# Minibinder mutations against the ribonuclease P protein component

The target is the ribonuclease P protein component from Lentisphaerota.

Target sequence: MPEEKSRKSKDLDSVFGKDSRLANFSNIDLVKRTGISLTGRYCVLVCLKTPPDGQRRVAFLISRRFSLLAVQRNRARRLFREVFRRIYPSLLPVWMLLIPRRRILDAKMQDVLEEVRGLLSRSELYQESP

Starting binder: QEELDDGLKDLRALEVLLGLMKVDLSDPEEFSKFEQELYEGFEMSEKDQKELEKAFKKFRDKVLKENPNISQEDLKEKFFNFYDDFLFQ

Predicted structure:
Amino acid sequence: MPEEKSRKSKDLDSVFGKDSRLANFSNIDLVKRTGISLTGRYCVLVCLKTPPDGQRRVAFLISRRFSLLAVQRNRARRLFREVFRRIYPSLLPVWMLLIPRRRILDAKMQDVLEEVRGLLSRSELYQESP
Amino acid sequence: QEELDDGLKDLRALEVLLGLMKVDLSDPEEFSKFEQELYEGFEMSEKDQKELEKAFKKFRDKVLKENPNISQEDLKEKFFNFYDDFLFQ
């Protein structure tokens, strides 16, 4: 078994540790009440700049109102995980909520990624590396 | 001005759920009003409402049995986590 595949799996798992999850009633309420809303074609982001713990955290809000079909909710969840994984190295400190719009069901991951990068850049939450 | 975007509807539904923080859990009418607002905010079918109600009552009874002296604040946290798991999973 090539060691390289094992390393890739561990690297992916480490990106989405407990430290990047936004949880707790009061923290989600704080983001909802005081965060800025950024509306895109495929999703809505609610972002709290300068978060209390200085960390980069996300919650995916994928409801039964969005879709009654578990396969569609799971697809949106996988898409959001991949988008967050790709933006994470360049993301400034923020607590955010990611909410799918129904058009996301017809979207390519790359289109959603470009939209999210654009929304975050215009809000000074995304930093390109030299 | 009344046109709602589908993503914004979910944000509004979250706002309804977060209203749990302001509910007096010792007042059955306040909690019943919260439940109705929740069903409406998530646009739940009658079947889904009954499923949620049944699951919630079972969860609530277990929490109170295991934690007879639980504070309202801690109870609201457990209720929030239950609803969040059911509605956003």

All structures and binding effects described here are computational predictions, not experimental measurements.

## E15K + F42Y

For E15K + F42Y, the model expects binding to fall sharply, and the starting binder remains the running best. Binder Glu15, in helix 1, forms a salt bridge with target Lys32, while Phe42, in helix 2, rests against target Ser63. The mutant cannot be placed reliably on the target. Setting a lysine opposite Lys32 plausibly turns attraction into repulsion, but the added tyrosine hydroxyl may also contribute.

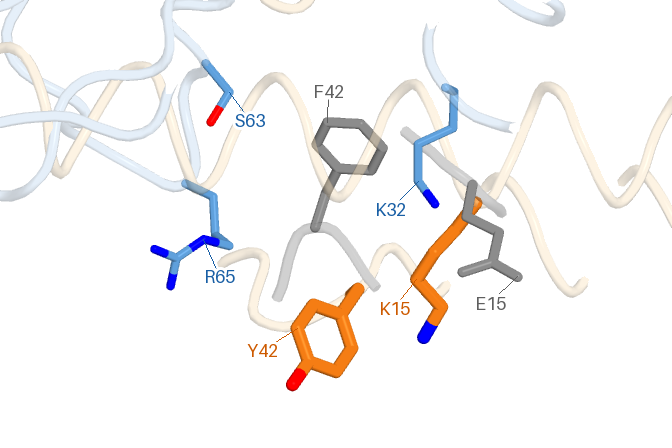
E15K + F42Y is laid onto the earlier pose near target Lys32, Ser63 and Arg65, with old side chains gray, new ones orange and target residues blue. In every panel, a dashed line is a polar contact in that particular model; some don't hold up in repeat predictions, and the text doesn't count them.

## R12Q + Q89N

R12Q + Q89N has a favorable predicted effect on binding and becomes the running best. Binder position 12, in helix 1, has no lasting contact as either residue. The C-terminal residue 89 keeps its backbone hydrogen bond to target Arg73. Removing a positive charge may suit this basic target, but the contacts do not explain the gain, and neither mutation is tested alone.

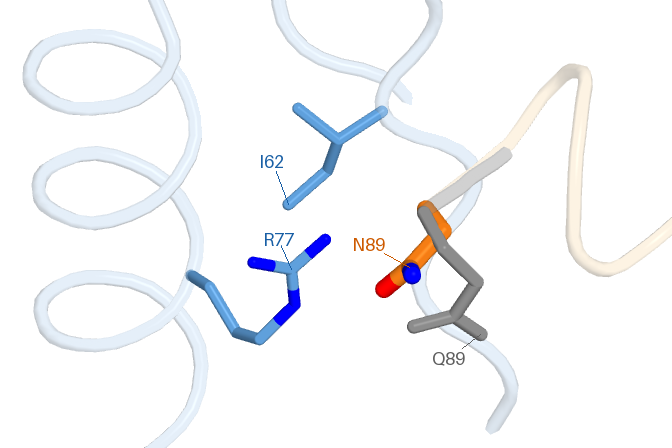
Q89N is shown with target Ile62 and Arg77.

## L8F

Predicted affinity after L8F is greatly reduced, and Leu8 stays. This helix 1 leucine only grazes target Thr39 and Val44, and phenylalanine makes no consistent contact. So little is lost that the contacts cannot account for the drop. The larger ring might disturb how the helix sits.

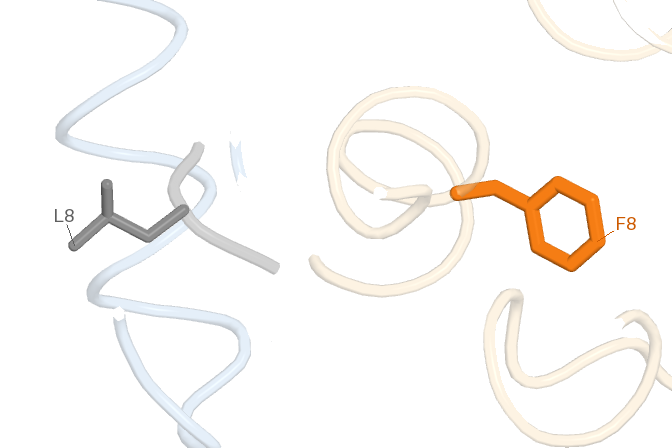
L8F is shown with the old binder laid onto the new pose and no target residue close enough to draw.

## D6M

With D6M, the model expects binding to fall steeply, so the mutation is dropped. Binder Asp6, early in helix 1, lies against target Arg101 and forms a salt bridge with it. It also hydrogen-bonds to the backbone of target Arg102 and, through its own backbone, to target Arg65. Methionine merely leans on Arg65, as binder Asp10 now does too. A neutral, greasy side chain is probably a poor substitute for a carboxylate among these arginines.

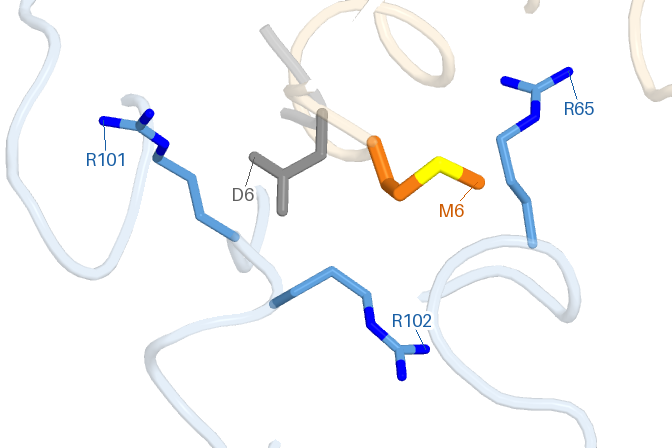
D6M is shown with target Arg65, Arg101 and Arg102.

## G7A + G41A

The computed effect of G7A + G41A on binding is favorable, making this the running best. In helix 1, Gly7 only brushes target Val44, Ile99, Pro100 and Arg101, whereas Ala7 settles against Val44 and Ile99. In helix 2, position 41 goes from skimming target Arg65 to forming a backbone hydrogen bond with it. Binder Asp6 and Asp10 also gain packing against that arginine.

The methyl at position 7 seems to fill a small hydrophobic gap, and alanine generally stabilizes helices relative to glycine. The credit belongs to the pair.

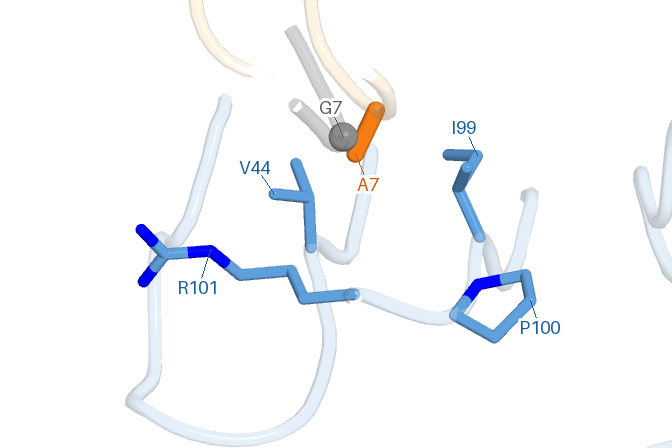
G7A is shown with target Val44, Ile99, Pro100 and Arg101.

## L14W + N89F

Modelled affinity after L14W + N89F is much lower, and both mutations are discarded. Binder Leu14, in helix 1, nestles against target Ile28 and Lys32, and Asn89 hydrogen-bonds to target Arg77 in the running best. No reliable complex emerges for the mutant. Tryptophan may not fit the leucine's space, and phenylalanine lacks a polar side chain for the basic surface at the terminus. Either could be responsible.

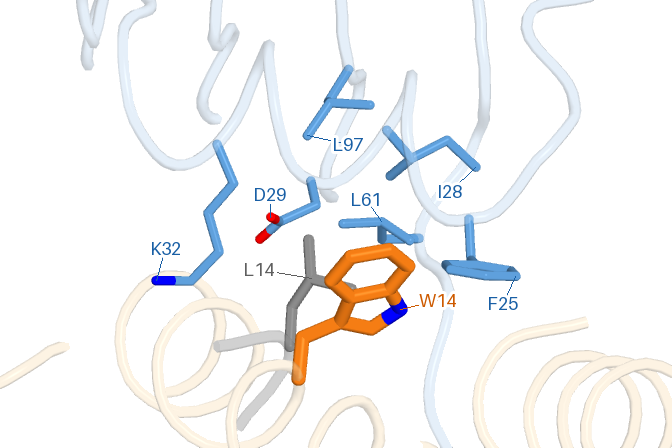
L14W is shown with target Phe25, Ile28, Asp29, Lys32, Leu61 and Leu97.

## M21G

For M21G, the model expects binding to rise, and this mutant becomes the running best. Binder Met21, late in helix 1, lies against target Phe25 and Asp29, while glycine hardly reaches Phe25. The contacts alone do not explain a gain from less packing. Removing the side chain might relieve crowding or let the end of the helix relax.

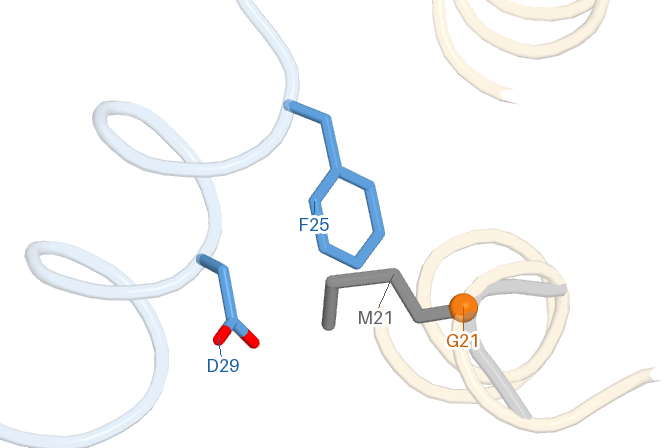
M21G is shown with target Phe25 and Asp29.

## F88H

F88H is predicted to be neutral for binding and is not kept. Binder Phe88, in the C-terminal tail, sits against target Leu61 and Ser63. Histidine retains only the Leu61 contact, which suggests that a smaller, more polar ring is enough here.

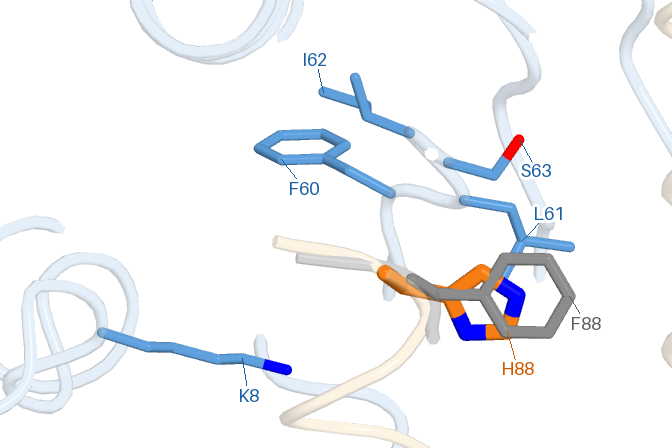
F88H is shown with target Lys8, Phe60, Leu61, Ile62 and Ser63.

## E15D + D48E

Predicted affinity after E15D + D48E is essentially unchanged, as is the running best. Binder Asp15 preserves the salt bridge to target Lys32 and also packs against it. In helix 3, Asp48 lies against target Arg64 and forms a salt bridge with it, but Glu48 only grazes target Arg64 and Leu68. Both mutations conserve charge, which may be why they are tolerated.

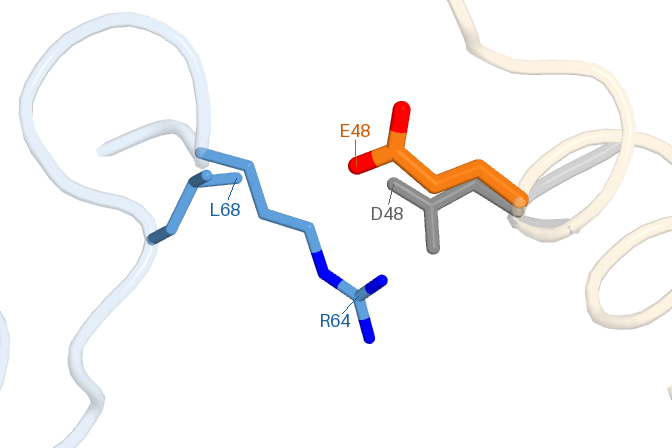
D48E is shown with target Arg64 and Leu68.

## D10H + F80W

The model expects binding to fall substantially with D10H + F80W, and neither mutation is kept. Binder Asp10, in helix 1, hydrogen-bonds to target Ser63 and forms a salt bridge with target Arg65. Histidine loses the bridge, though it keeps the Ser63 bond, adds one to the backbone of target Leu61, and touches target Ile62, Ser63, Arg65 and Ile99. In helix 4, Trp80 keeps the packing of Phe80 on target Asn24, Phe25 and Ile28, and adds a hydrogen bond to the backbone of target Ala23.

The binder rearranges around target Arg65. Phe42 gains packing and Glu43 a salt bridge, but Asp6 loses its packing, and Lys9 loses its backbone hydrogen bond while its positive charge sits near the arginine. The missing Asp10 charge is a plausible cause, although tryptophan's bulk cannot be excluded. Extra contacts do not guarantee a better design.

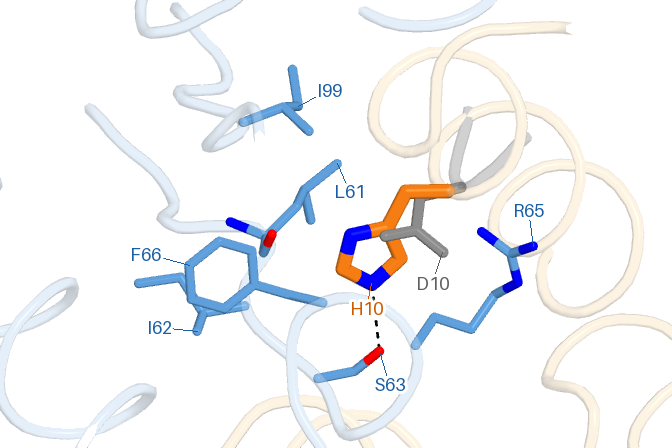
D10H is shown with target Leu61, Ile62, Ser63, Arg65, Phe66 and Ile99.

## E3N + N69G

E3N + N69G has a neutral computed effect on binding and is set aside. Both binder positions lie in loops and have no persistent target contact before or after, consistent with the lack of change.

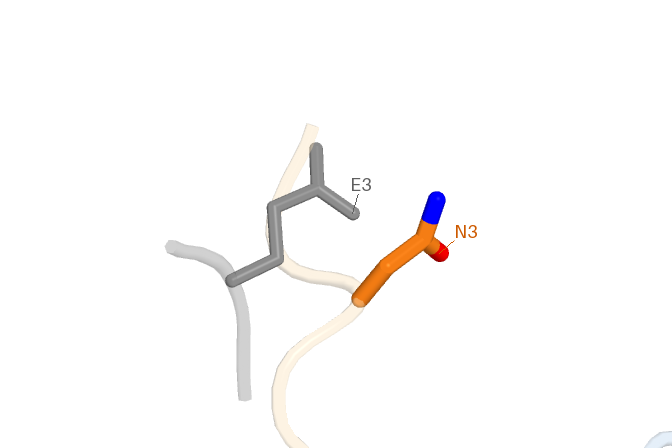
E3N is shown with the old binder laid onto the new pose and no target residue near enough to draw.

## D48E

Modelled affinity after D48E alone is about the same, so Asp48 stays. Binder Glu48 holds the salt bridge to target Arg64 but gives up the close packing, and binder Ala7 slips off target Val44. Either acid appears adequate at position 48.

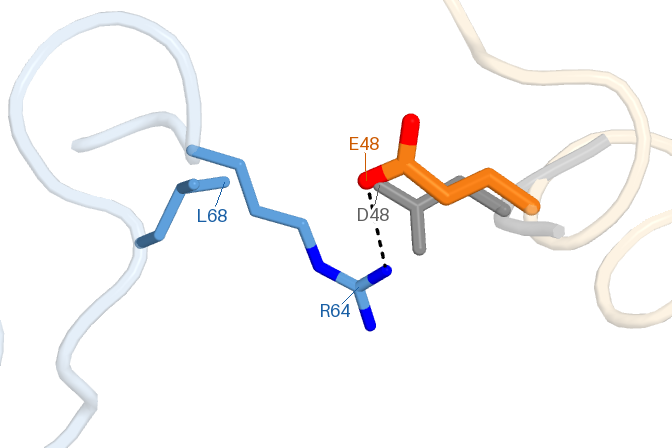
D48E is shown with target Arg64 and Leu68.

## E15D + S32D

For E15D + S32D, the model expects binding to hold, and the running best stands. Binder Asp15 again packs against target Lys32 and keeps the salt bridge. Binder position 32, in helix 2, has no regular contact as serine or aspartate, so its new charge has no evident partner.

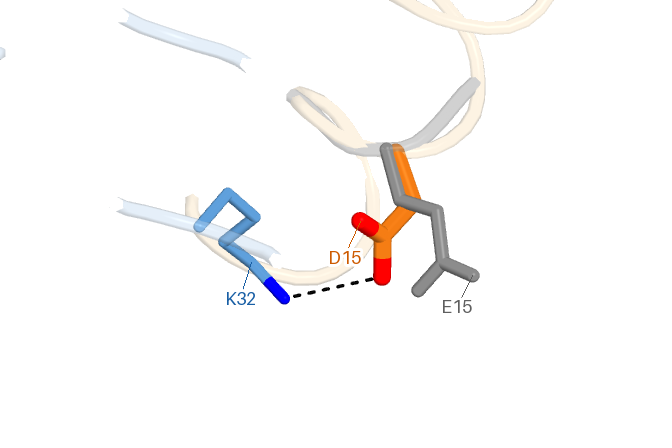
E15D is shown with target Lys32.

## E40K + D48E

The predicted effect of E40K + D48E is neutral for binding, and the pair is not adopted. Binder position 40, in helix 2, stays clear of the target with either charge, which may explain why the reversal is tolerated. Glu48 only skims target Arg64 and Leu68 here, suggesting that its salt bridge is dispensable.

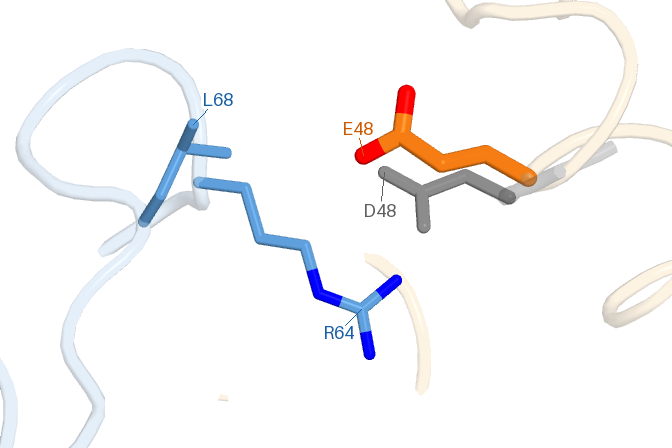
D48E is shown with target Arg64 and Leu68.

## E15D

Computed affinity after E15D alone is little changed, and Glu15 is retained. The shorter acid still pairs with target Lys32 and packs against it, while binder Ala7 loses contact with target Val44. Together with the E15K-containing mutant, this suggests that charge matters more than length at position 15.

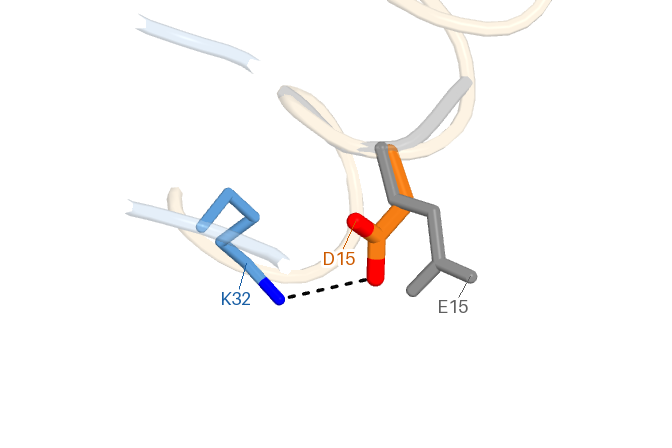
E15D is shown with target Lys32.

## A41S + E77M

With A41S + E77M, the model expects binding to fall, and the mutant is dropped. Binder Ser41 keeps the backbone hydrogen bond to target Arg65. In helix 4, Glu77 lies against target Asn24 and Phe25 and hydrogen-bonds to the Phe25 backbone, whereas methionine makes no lasting contact. A new backbone hydrogen bond between binder Phe88 and target Ile62 does not compensate. Losing the glutamate anchor is the likelier cause, though it is not isolated.

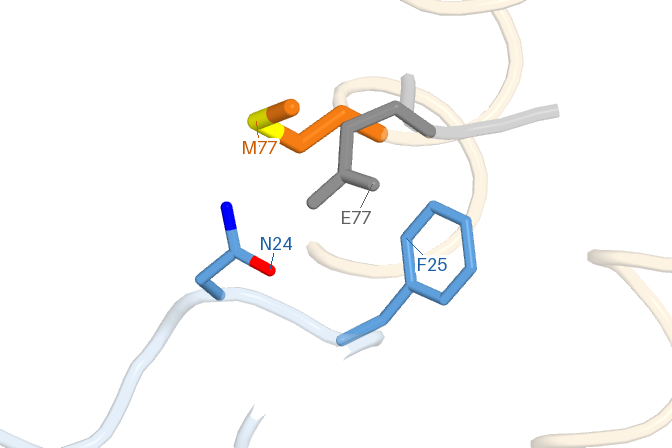
E77M is shown with target Asn24 and Phe25.

## L11E + N89Q

L11E + N89Q is predicted to be unfavorable for binding and is not carried forward. Binder Leu11, in helix 1, packs against target Lys32, Val46 and Ile99. Glutamate keeps these neighbors and adds a hydrogen bond to target Ser37, but placing a charge against valine and isoleucine probably carries a desolvation cost. At the terminus, Gln89 trades backbone hydrogen bonds with target Ile62 and Arg73 for one with target Arg77, which may also contribute.

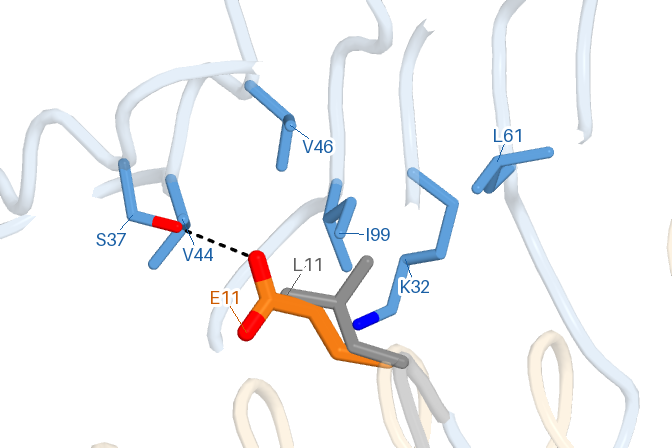
L11E is shown with target Lys32, Ser37, Val44, Val46, Leu61 and Ile99.

## D5K + L14R

Predicted affinity after D5K + L14R is sharply reduced, leaving the running best in place. Binder Asp5, just before helix 1, forms a salt bridge with target Arg101, and Leu14 rests on target Ile28 and Lys32. The mutant finds no dependable binding position. Each mutation puts a positive charge near a basic target residue, and arginine may also be too large for the leucine site. Their shares cannot be separated.

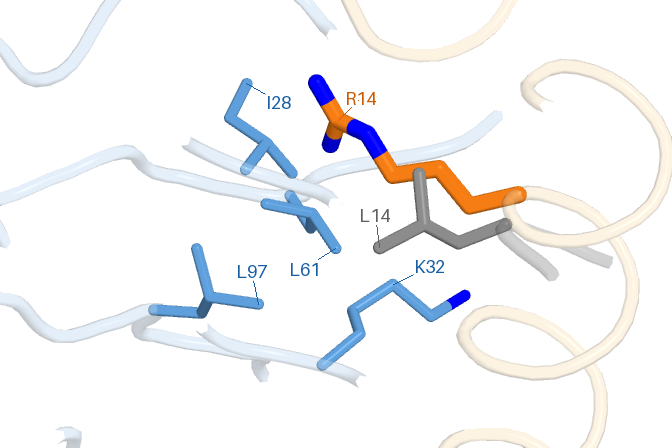
L14R is shown with target Ile28, Lys32, Leu61 and Leu97.

## D48E + K54E

For D48E + K54E, the model expects binding to hold, and neither mutation is kept. Binder Glu48 maintains the salt bridge to target Arg64 without the close packing. Position 54, also in helix 3, has no stable contact before or after. Extra negative charge away from the interface brings no apparent benefit.

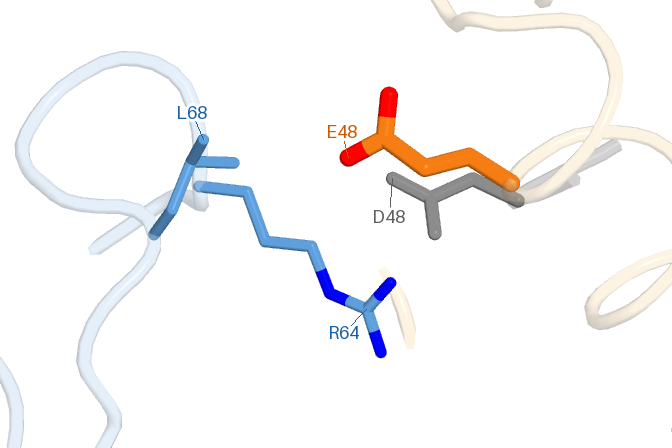
D48E is shown with target Arg64 and Leu68.

## The resulting design and what the target favors

The best design overall carries G7A + R12Q + M21G + G41A + Q89N. It is predicted to bind far better than the starting binder, with a confidently modelled interface.

Final binder: QEELDDALKDLQALEVLLGLGKVDLSDPEEFSKFEQELYEAFEMSEKDQKELEKAFKKFRDKVLKENPNISQEDLKEKFFNFYDDFLFN

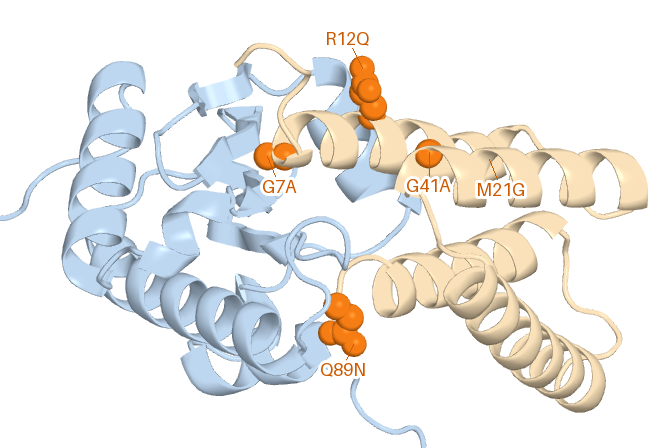
The whole final complex is shown with the target pale blue, the binder pale orange and side chains that differ from the start as orange spheres.

The predictions favor acids facing the target's basic residues. Binder Asp5 pairs with target Arg101, Asp10 with Arg65, Glu15 with Lys32, and Asp48 and Glu51 with Arg64. Either acid serves at positions 15 and 48. Asp6 is also worth keeping, although in the final complex it only packs against target Arg65.

They also favor modestly sized hydrophobic residues along helix 1. Binder Ala7 meets target Val44 and Ile99, Leu11 meets Val46 and Ile99, Leu14 meets Ile28, and Leu18 meets Phe25. Leucine is preferred to phenylalanine at position 8, and glycine to methionine at 21. In helix 4, binder Phe80 covers target Phe25 and Ile28, while Glu77 anchors the Phe25 backbone. Binder Ala41 and Asn89 supply backbone hydrogen bonds, and position 88 accepts phenylalanine or histidine against target Leu61.

The predictions argue against removing or reversing the helix 1 region's interface acids, adding bulk at binder positions 8 or 14, placing charge at 11 or 14, and making 77 hydrophobic. Apart from L8F and D6M, these warnings rest on paired mutations and are correspondingly less certain.